The target is a DUF1330 domain-containing protein: MENQSPAKGYLIATFTIHDQATFQKYVEAGGHLAAKFNGKVILFDANPKIVEGKSEAIIALMEFATASDAERFYNSPEYTAARQFRISATTSTIILAEGLAQ

The starting binder is a nanobody, numbered sequentially along its chain: EVQLVESGGGVVQPGGSLRLSCVASRIIDNHNELAWYRQTPGNQRDWLATILFRRFRVYADSVKGRFTVSRDNAKNTVYLQMNSLRPEDTALYYCRDDIYGYWGQGTLVTVSS

The two are predicted to dock like this:
Amino acid sequence: MENQSPAKGYLIATFTIHDQATFQKYVEAGGHLAAKFNGKVILFDANPKIVEGKSEAIIALMEFATASDAERFYNSPEYTAARQFRISATTSTIILAEGLAQ
Amino acid sequence: EVQLVESGGGVVQPGGSLRLSCVASRIIDNHNELAWYRQTPGNQRDWLATILFRRFRVYADSVKGRFTVSRDNAKNTVYLQMNSLRPEDTALYYCRDDIYGYWGQGTLVTVSS
């Protein structure tokens, strides 16, 4: 039986932008949405040091109060519309993950 | 509400440079995403450049390599450095808060001999 607070939720992204104008439309459509789901960007690095393995050019990490918040964000009608611009503008990997118990 | 004020416009010869400034009345959080647009009469406003998360910059193809966006957080100010100006860069230049959709009043840039 767990007596701990719910674990945080995370959206982990790696991406390379091919079309900056379309990426700007993603920013306009979706840049405000994470806060509505108790989330915030806690890392955005456009020149990470890749020390092992492969990754796209940009690394971003969003932290949400819970894993459910992260899923609600990603599956929301507003983000579903906005992400079409990101999908069109980038090569990306998007991962939803649950943090360790707090 | 946010009030945005652009300045630095003027008349310049082709090949010249200008630096535009946009002062925001309020920058409350780390996600203030300011962008530059321009508009000629009879046309929609064209996006030019955006600065995200205080340092990540994206540009429209038409200005990439000639324009640079930057910010001075201490002054709540975003800049657009415009180099190698051409007559087709003549326009009314606006800054915009992309999060909340606020626009400034604009500053006129005229590129002519």

All structures and binding outcomes here are computed predictions of interface quality, and none has been tested by experiment.

## Mutant 1: p.Phe56Tyr

Against the starting design, which serves as the first reference, p.Phe56Tyr is predicted to make a much poorer binder. Phe56, in the binder's CDR2, lies against a nonpolar patch formed by target Ile17, Phe44, Ala46 and Ile58. The tyrosine mutant cannot be placed reliably on the target. Since the only addition is a hydroxyl, a likely cause is the cost of burying a polar group among hydrocarbon side chains.

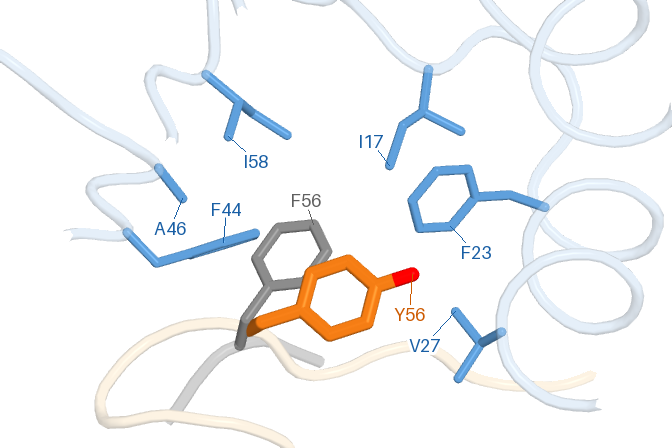
The p.Phe56Tyr site, with the old side chain in gray, the new one in orange, and target residues including Ile17, Phe44, Ala46 and Ile58 in blue. These views use one predicted model apiece and draw its polar contacts as dashes; the text goes by what most predictions agree on, which may be fewer bonds.

## Mutant 2: p.Phe53Pro

Introduced into the reference, p.Phe53Pro is expected to loosen binding greatly. The Phe53 ring, also in CDR2, rests on the target's strand residues Val41 and Phe44, whereas the mutant has no dependable binding geometry. Proline offers less nonpolar surface and restricts the backbone, and either effect could be responsible.

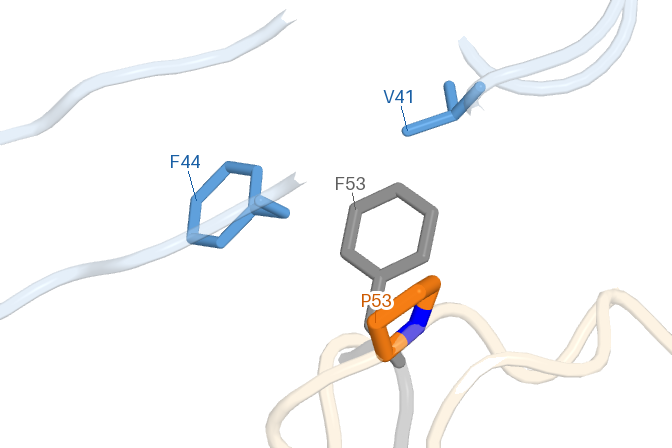
The p.Phe53Pro mutation beside target Val41 and Phe44.

## Mutant 3: p.Val58Gln

The p.Val58Gln mutant falls far short of the reference in predicted binding. Val58 of CDR2 sits against Gln20 on a target helix, and with glutamine in its place the complex becomes uncertain. Although its partner is polar, valine may be supplying a nonpolar contact that a flexible amide cannot replace.

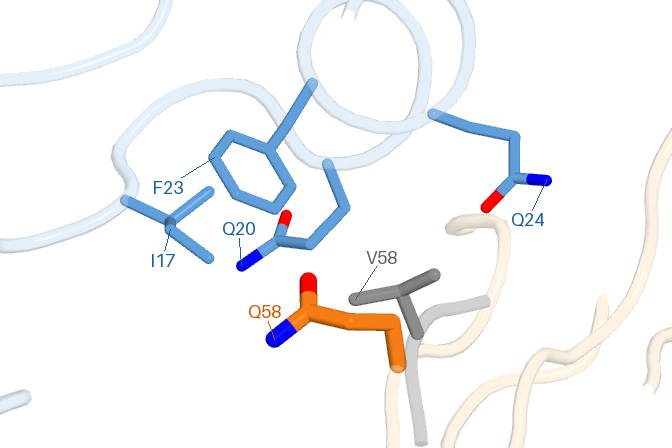
The p.Val58Gln mutation with target Ile17, Gln20, Phe23 and Gln24.

## Mutant 4: p.Phe53Leu

With p.Phe53Leu, predicted affinity for the target worsens. Leucine keeps the hydrophobic character of the ring that covers target Val41 and Phe44, yet no convincing bound arrangement emerges. Hydrophobicity alone seems insufficient here, perhaps because a branched side chain fits this strand surface less well than a broad, flat one.

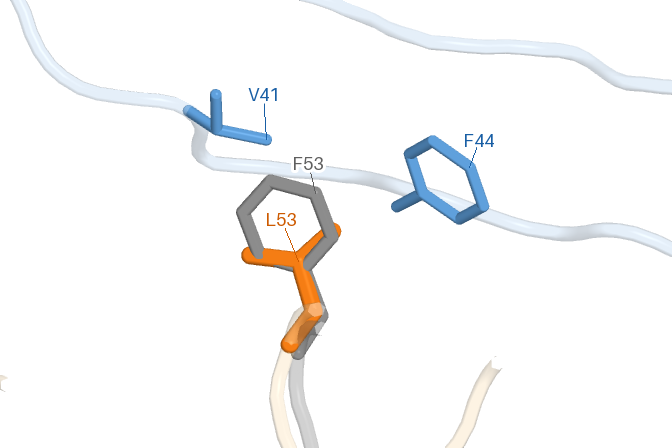
The p.Phe53Leu mutant superimposed on the reference pose, near target Val41 and Phe44.

## Mutant 5: p.Val58Arg

Compared with the reference, p.Val58Arg is predicted to leave the nanobody a far weaker binder. The compact valine next to target Gln20 gives way to a long, charged side chain, and the binder's placement is no longer clear. Together with the glutamine result, this suggests that the site accepts polar end groups poorly.

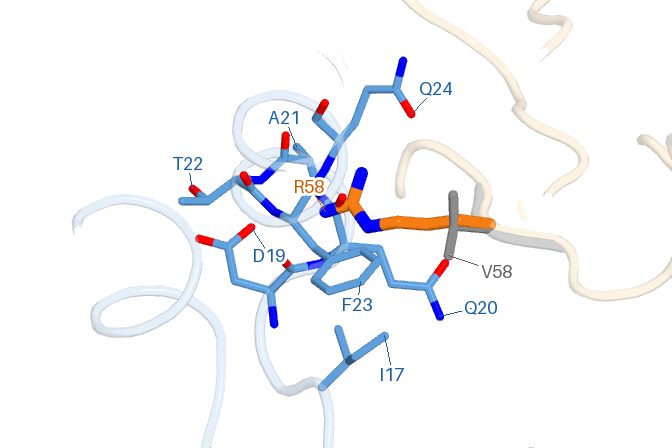
The p.Val58Arg mutant superimposed on the reference pose, with target Ile17 and Asp19 through Gln24.

## Mutant 6: p.Tyr59His

Built into the reference, p.Tyr59His weakens modelled binding. Tyr59 of CDR2 hydrogen-bonds to target Gln20 through its backbone, which histidine could in principle do equally well. The mutant nevertheless lacks a well-defined pose, a result that this contact alone does not explain.

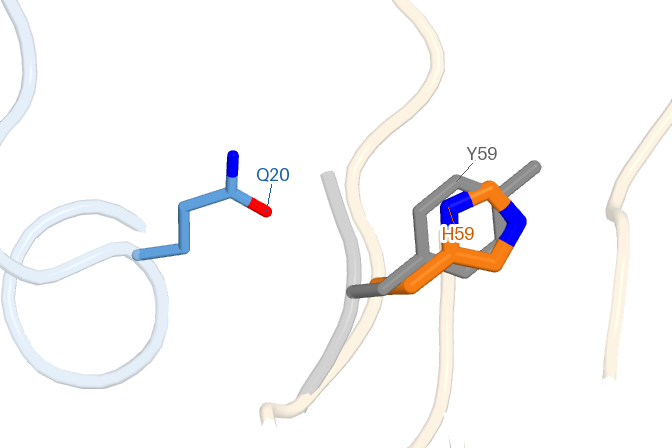
The p.Tyr59His mutant superimposed on the reference pose, beside target Gln20.

## Mutant 7: p.Thr50Tyr

The p.Thr50Tyr mutant is computed to underperform the reference by a wide margin. Thr50 of CDR2 both hydrogen-bonds to target Gln24 and fits closely against it, while the mutant yields no credible complex. Tyrosine retains a hydroxyl but carries it at the far end of a large ring, probably too bulky for the space beside the helix.

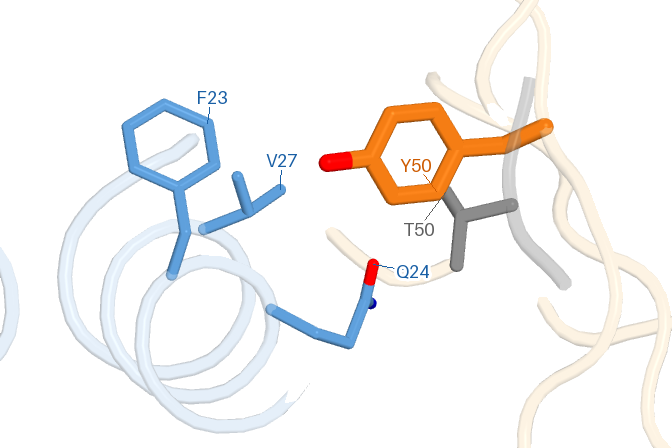
The p.Thr50Tyr mutation with target Phe23, Gln24 and Val27.

## Mutant 8: p.Asp98Leu

With p.Asp98Leu, predicted affinity improves, and this mutant becomes the reference. Asp98 of CDR3 hydrogen-bonds to target Gln24 but holds a negative charge close to target Glu28. Leucine only grazes target Gln24, Val27 and His32, and binder Ile99 loses its packing against His32. Because the design improves despite these losses, relief of charge repulsion is a more plausible cause than new packing.

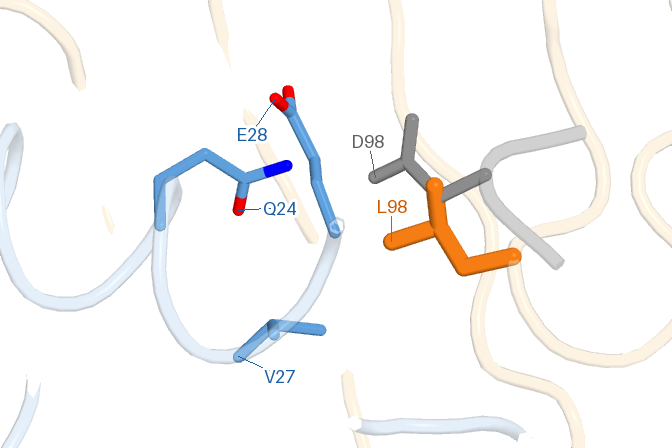
The p.Asp98Leu mutation with target Gln24, Val27 and Glu28.

## Mutant 9: p.Arg96Gly

Against the reference, now carrying Leu98, p.Arg96Gly is predicted to give a poorer binder. Arg96 of CDR3 makes only glancing contact with target Glu28, and glycine makes no persistent contact with the target. Binder Ile99 regains its packing on target His32, but this does not compensate. Arginine may contribute an attraction to the glutamate, which would require little direct contact.

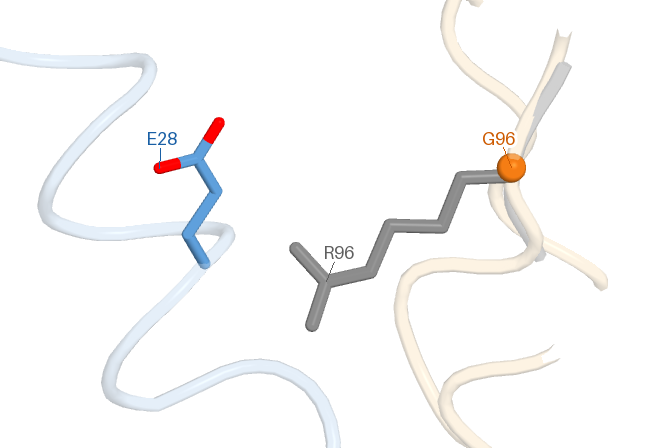
The p.Arg96Gly mutation near target Glu28.

## Mutant 10: p.Phe53Lys

Placed in the reference, p.Phe53Lys is expected to weaken binding severely. A flexible chain with a charged tip replaces the ring on target Val41 and Phe44, and the binder finds no reliable orientation. Neither target side chain can offset that charge, so lysine probably sacrifices packing for nothing in return.

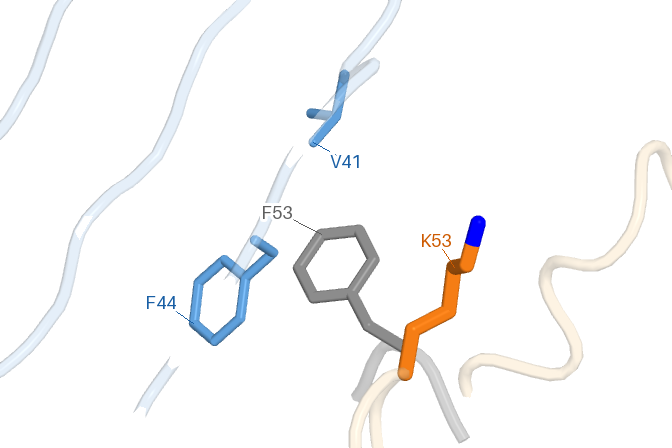
The p.Phe53Lys mutant superimposed on the reference pose, near target Val41 and Phe44.

## Mutant 11: p.Arg96Tyr

The p.Arg96Tyr mutant trails the reference in predicted binding. Tyrosine gives up arginine's light contact with target Glu28 and finds no lasting partner, although the binder's framework residue Tyr37 gains a hydrogen bond to target Gln24. Both a tiny and a large neutral replacement thus fare worse, which points to charge more than bulk as the useful property of Arg96.

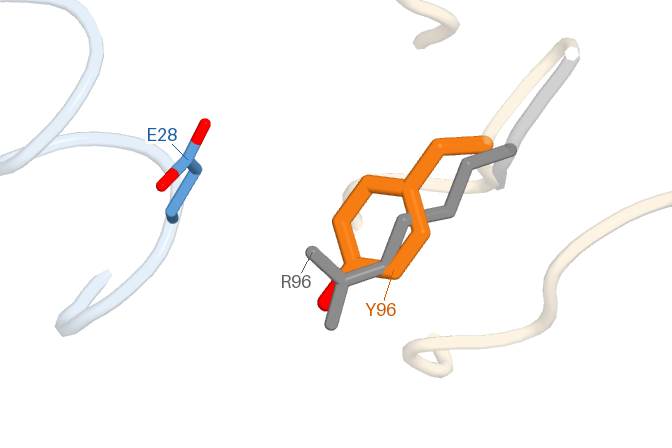
The p.Arg96Tyr mutation near target Glu28.

## Mutant 12: p.Leu98Lys

With p.Leu98Lys, computed affinity drops sharply. Where leucine skims the target surface, lysine lies against target Glu28 and hydrogen-bonds to its backbone. Binder Glu33 and Phe56 also gain packing against target Val27 and Phe23, respectively. These added contacts do not account for the decline, though the cost of stripping water from lysine may contribute. A nearby acid is no guarantee that a positive charge will help.

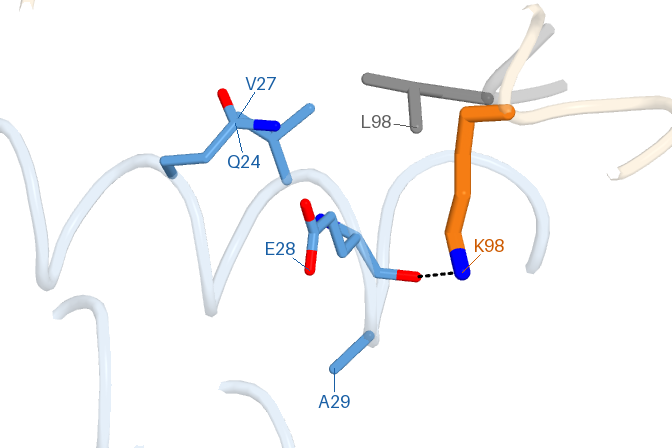
The p.Leu98Lys mutation with target Gln24, Val27, Glu28 and Ala29.

## Mutant 13: p.Leu52Val

Relative to the reference, p.Leu52Val is predicted to produce a much poorer binder. Leu52 of CDR2 leans on Val27 in the target helix, and the mutant has no trustworthy bound structure. Valine is also nonpolar, but it is shorter and branches closer to the backbone, so it may fail to span the gap.

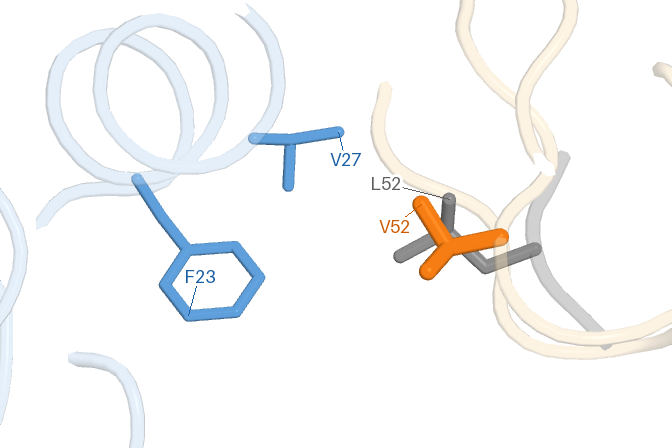
The p.Leu52Val mutation beside target Phe23 and Val27.

## Mutant 14: p.Phe53Leu with Leu98

Introduced into the Leu98 reference, p.Phe53Leu greatly loosens predicted binding. In this background the leucine does settle on target Val41 and Phe44, the same partners that phenylalanine has. The loss may therefore lie in the quality of the packing, since leucine covers less area and cannot make an aromatic interaction with Phe44.

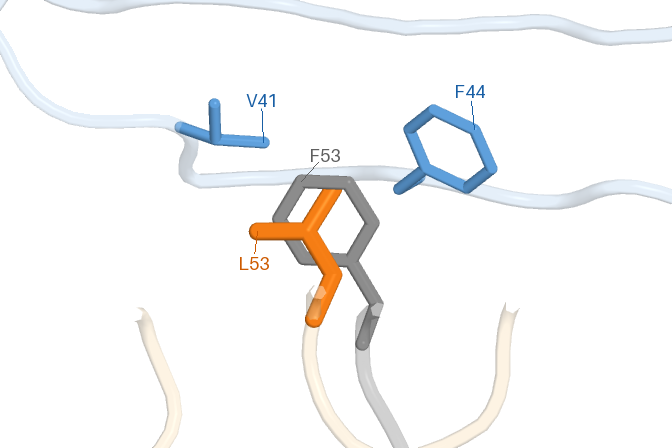
The p.Phe53Leu mutation beside target Val41 and Phe44.

## Mutant 15: p.Phe53Pro with Leu98

The p.Phe53Pro mutant stands far below the Leu98 reference in modelled binding. As in the starting design, taking the ring away from target Val41 and Phe44 leaves the complex unresolved. The gain in CDR3 apparently cannot make up for this loss in CDR2.

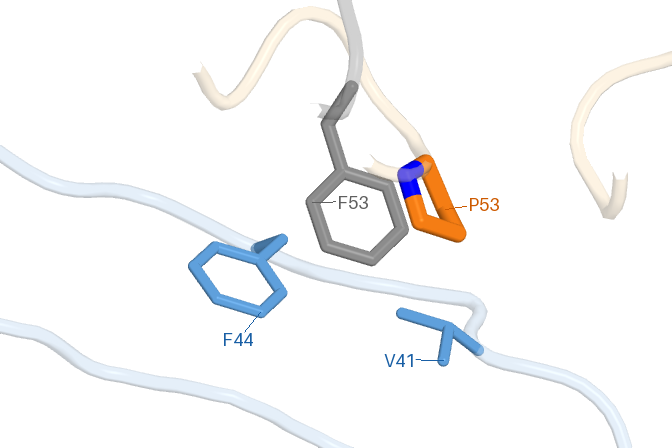
The p.Phe53Pro mutation with target Val41 and Phe44.

## Mutant 16: p.Val58Leu

With p.Val58Leu, predicted affinity improves greatly, and the mutation joins Leu98 in a new reference. Leucine keeps valine's contact with target Gln20 and also reaches target Phe23. Its extra carbon probably fills space beside that aromatic ring. Glutamine and arginine are longer than valine too, yet both do badly in the starting design, so the benefit seems to require reach and nonpolar character together.

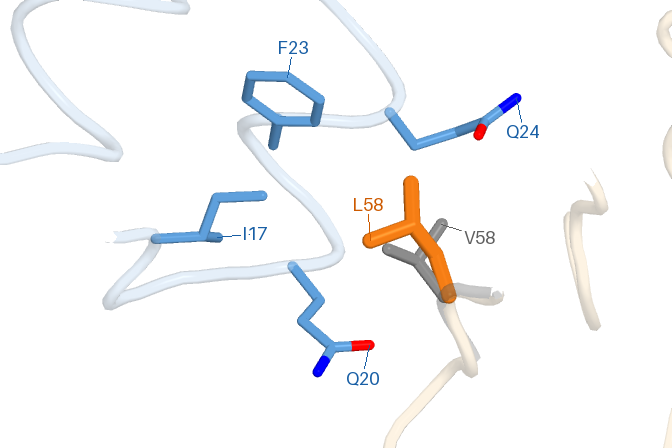
The p.Val58Leu mutation with target Ile17, Gln20, Phe23 and Gln24.

## Mutant 17: p.Phe53Pro with Leu58 and Leu98

Against the new reference, p.Phe53Pro is predicted to leave a poorer binder. Proline now holds a contact with target Phe44 but lacks the one that phenylalanine makes with Val41. The penalty is smaller than in the earlier backgrounds, possibly because Leu58 helps to keep the binder in place.

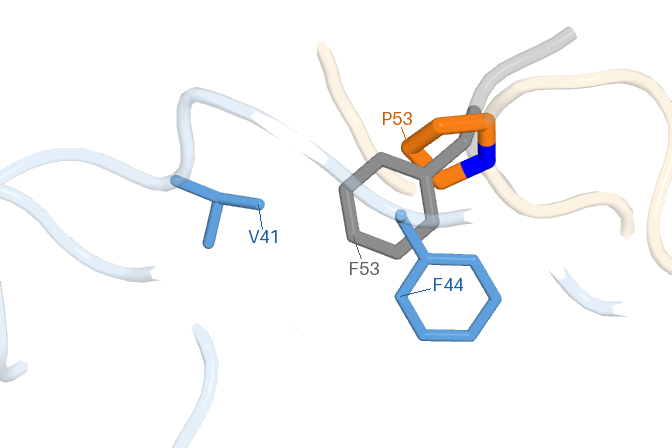
The p.Phe53Pro mutation next to target Val41 and Phe44.

## Mutant 18: p.Thr50Asn

Built into the reference, p.Thr50Asn is expected to loosen binding substantially. Asparagine preserves the hydrogen bond to target Gln24 but loses threonine's packing against it, and binder Leu58 no longer packs against target Phe23. As the tyrosine mutant also suggests, threonine's compact shape appears to matter beyond its ability to hydrogen-bond.

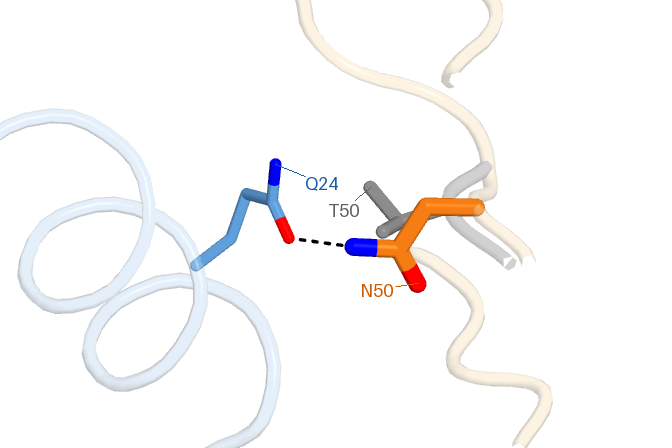
The p.Thr50Asn mutation beside target Gln24.

## Mutant 19: p.Arg57Lys

The p.Arg57Lys mutant roughly matches the reference in predicted binding and is not carried forward. At this CDR2 position, arginine and lysine alike only brush target Gln20. An exchange that conserves charge at so marginal a contact presumably disturbs little.

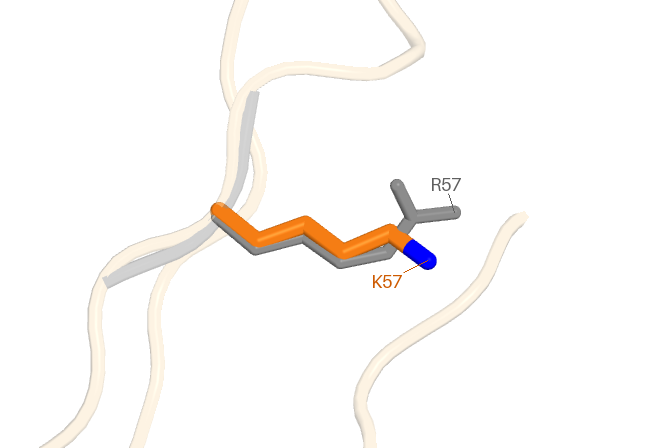
The p.Arg57Lys mutation, with no target residue near enough to be drawn.

## The resulting design

The best design overall carries p.Val58Leu and p.Asp98Leu. Its interface is modelled with confidence, and it is predicted to bind far better than the starting nanobody.

Its sequence is: EVQLVESGGGVVQPGGSLRLSCVASRIIDNHNELAWYRQTPGNQRDWLATILFRRFRLYADSVKGRFTVSRDNAKNTVYLQMNSLRPEDTALYYCRDLIYGYWGQGTLVTVSS

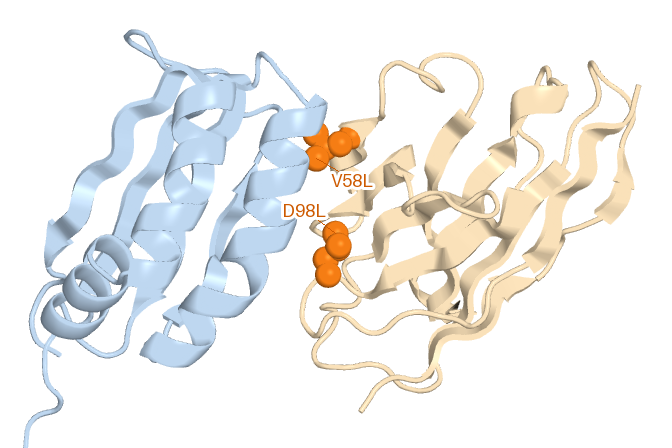
The final complex, with the target in pale blue, the binder in pale orange, and the side chains from p.Val58Leu and p.Asp98Leu as orange spheres.

## What the target favors

The predictions favor an interface carried mainly by closely fitting nonpolar side chains in CDR2. Phenylalanine is preferred at binder position 53, over target Val41 and Phe44, and at position 56, against target Ile17, Phe44, Ala46 and Ile58. Leucine serves better than valine both at position 52, facing target Val27, and at position 58, where it reaches target Gln20 and Phe23.

Polar contacts accompany this packing. Binder Thr50 offers target Gln24 both a hydrogen bond and a compact fit, and Tyr59, preferred over histidine, bonds through its backbone to target Gln20. In the framework, Tyr37 hydrogen-bonds to target Glu28 and Trp47 covers target Gln20, Ala21 and Gln24, although no mutant tests either. Near target Glu28, the predictions favor arginine at binder position 96 and uncharged leucine at 98.

The changes they disfavor are polar or charged groups at binder positions 53, 56 and 58, loss of the ring at 53, shortening at 52, larger side chains at 50, and either aspartate or lysine at 98.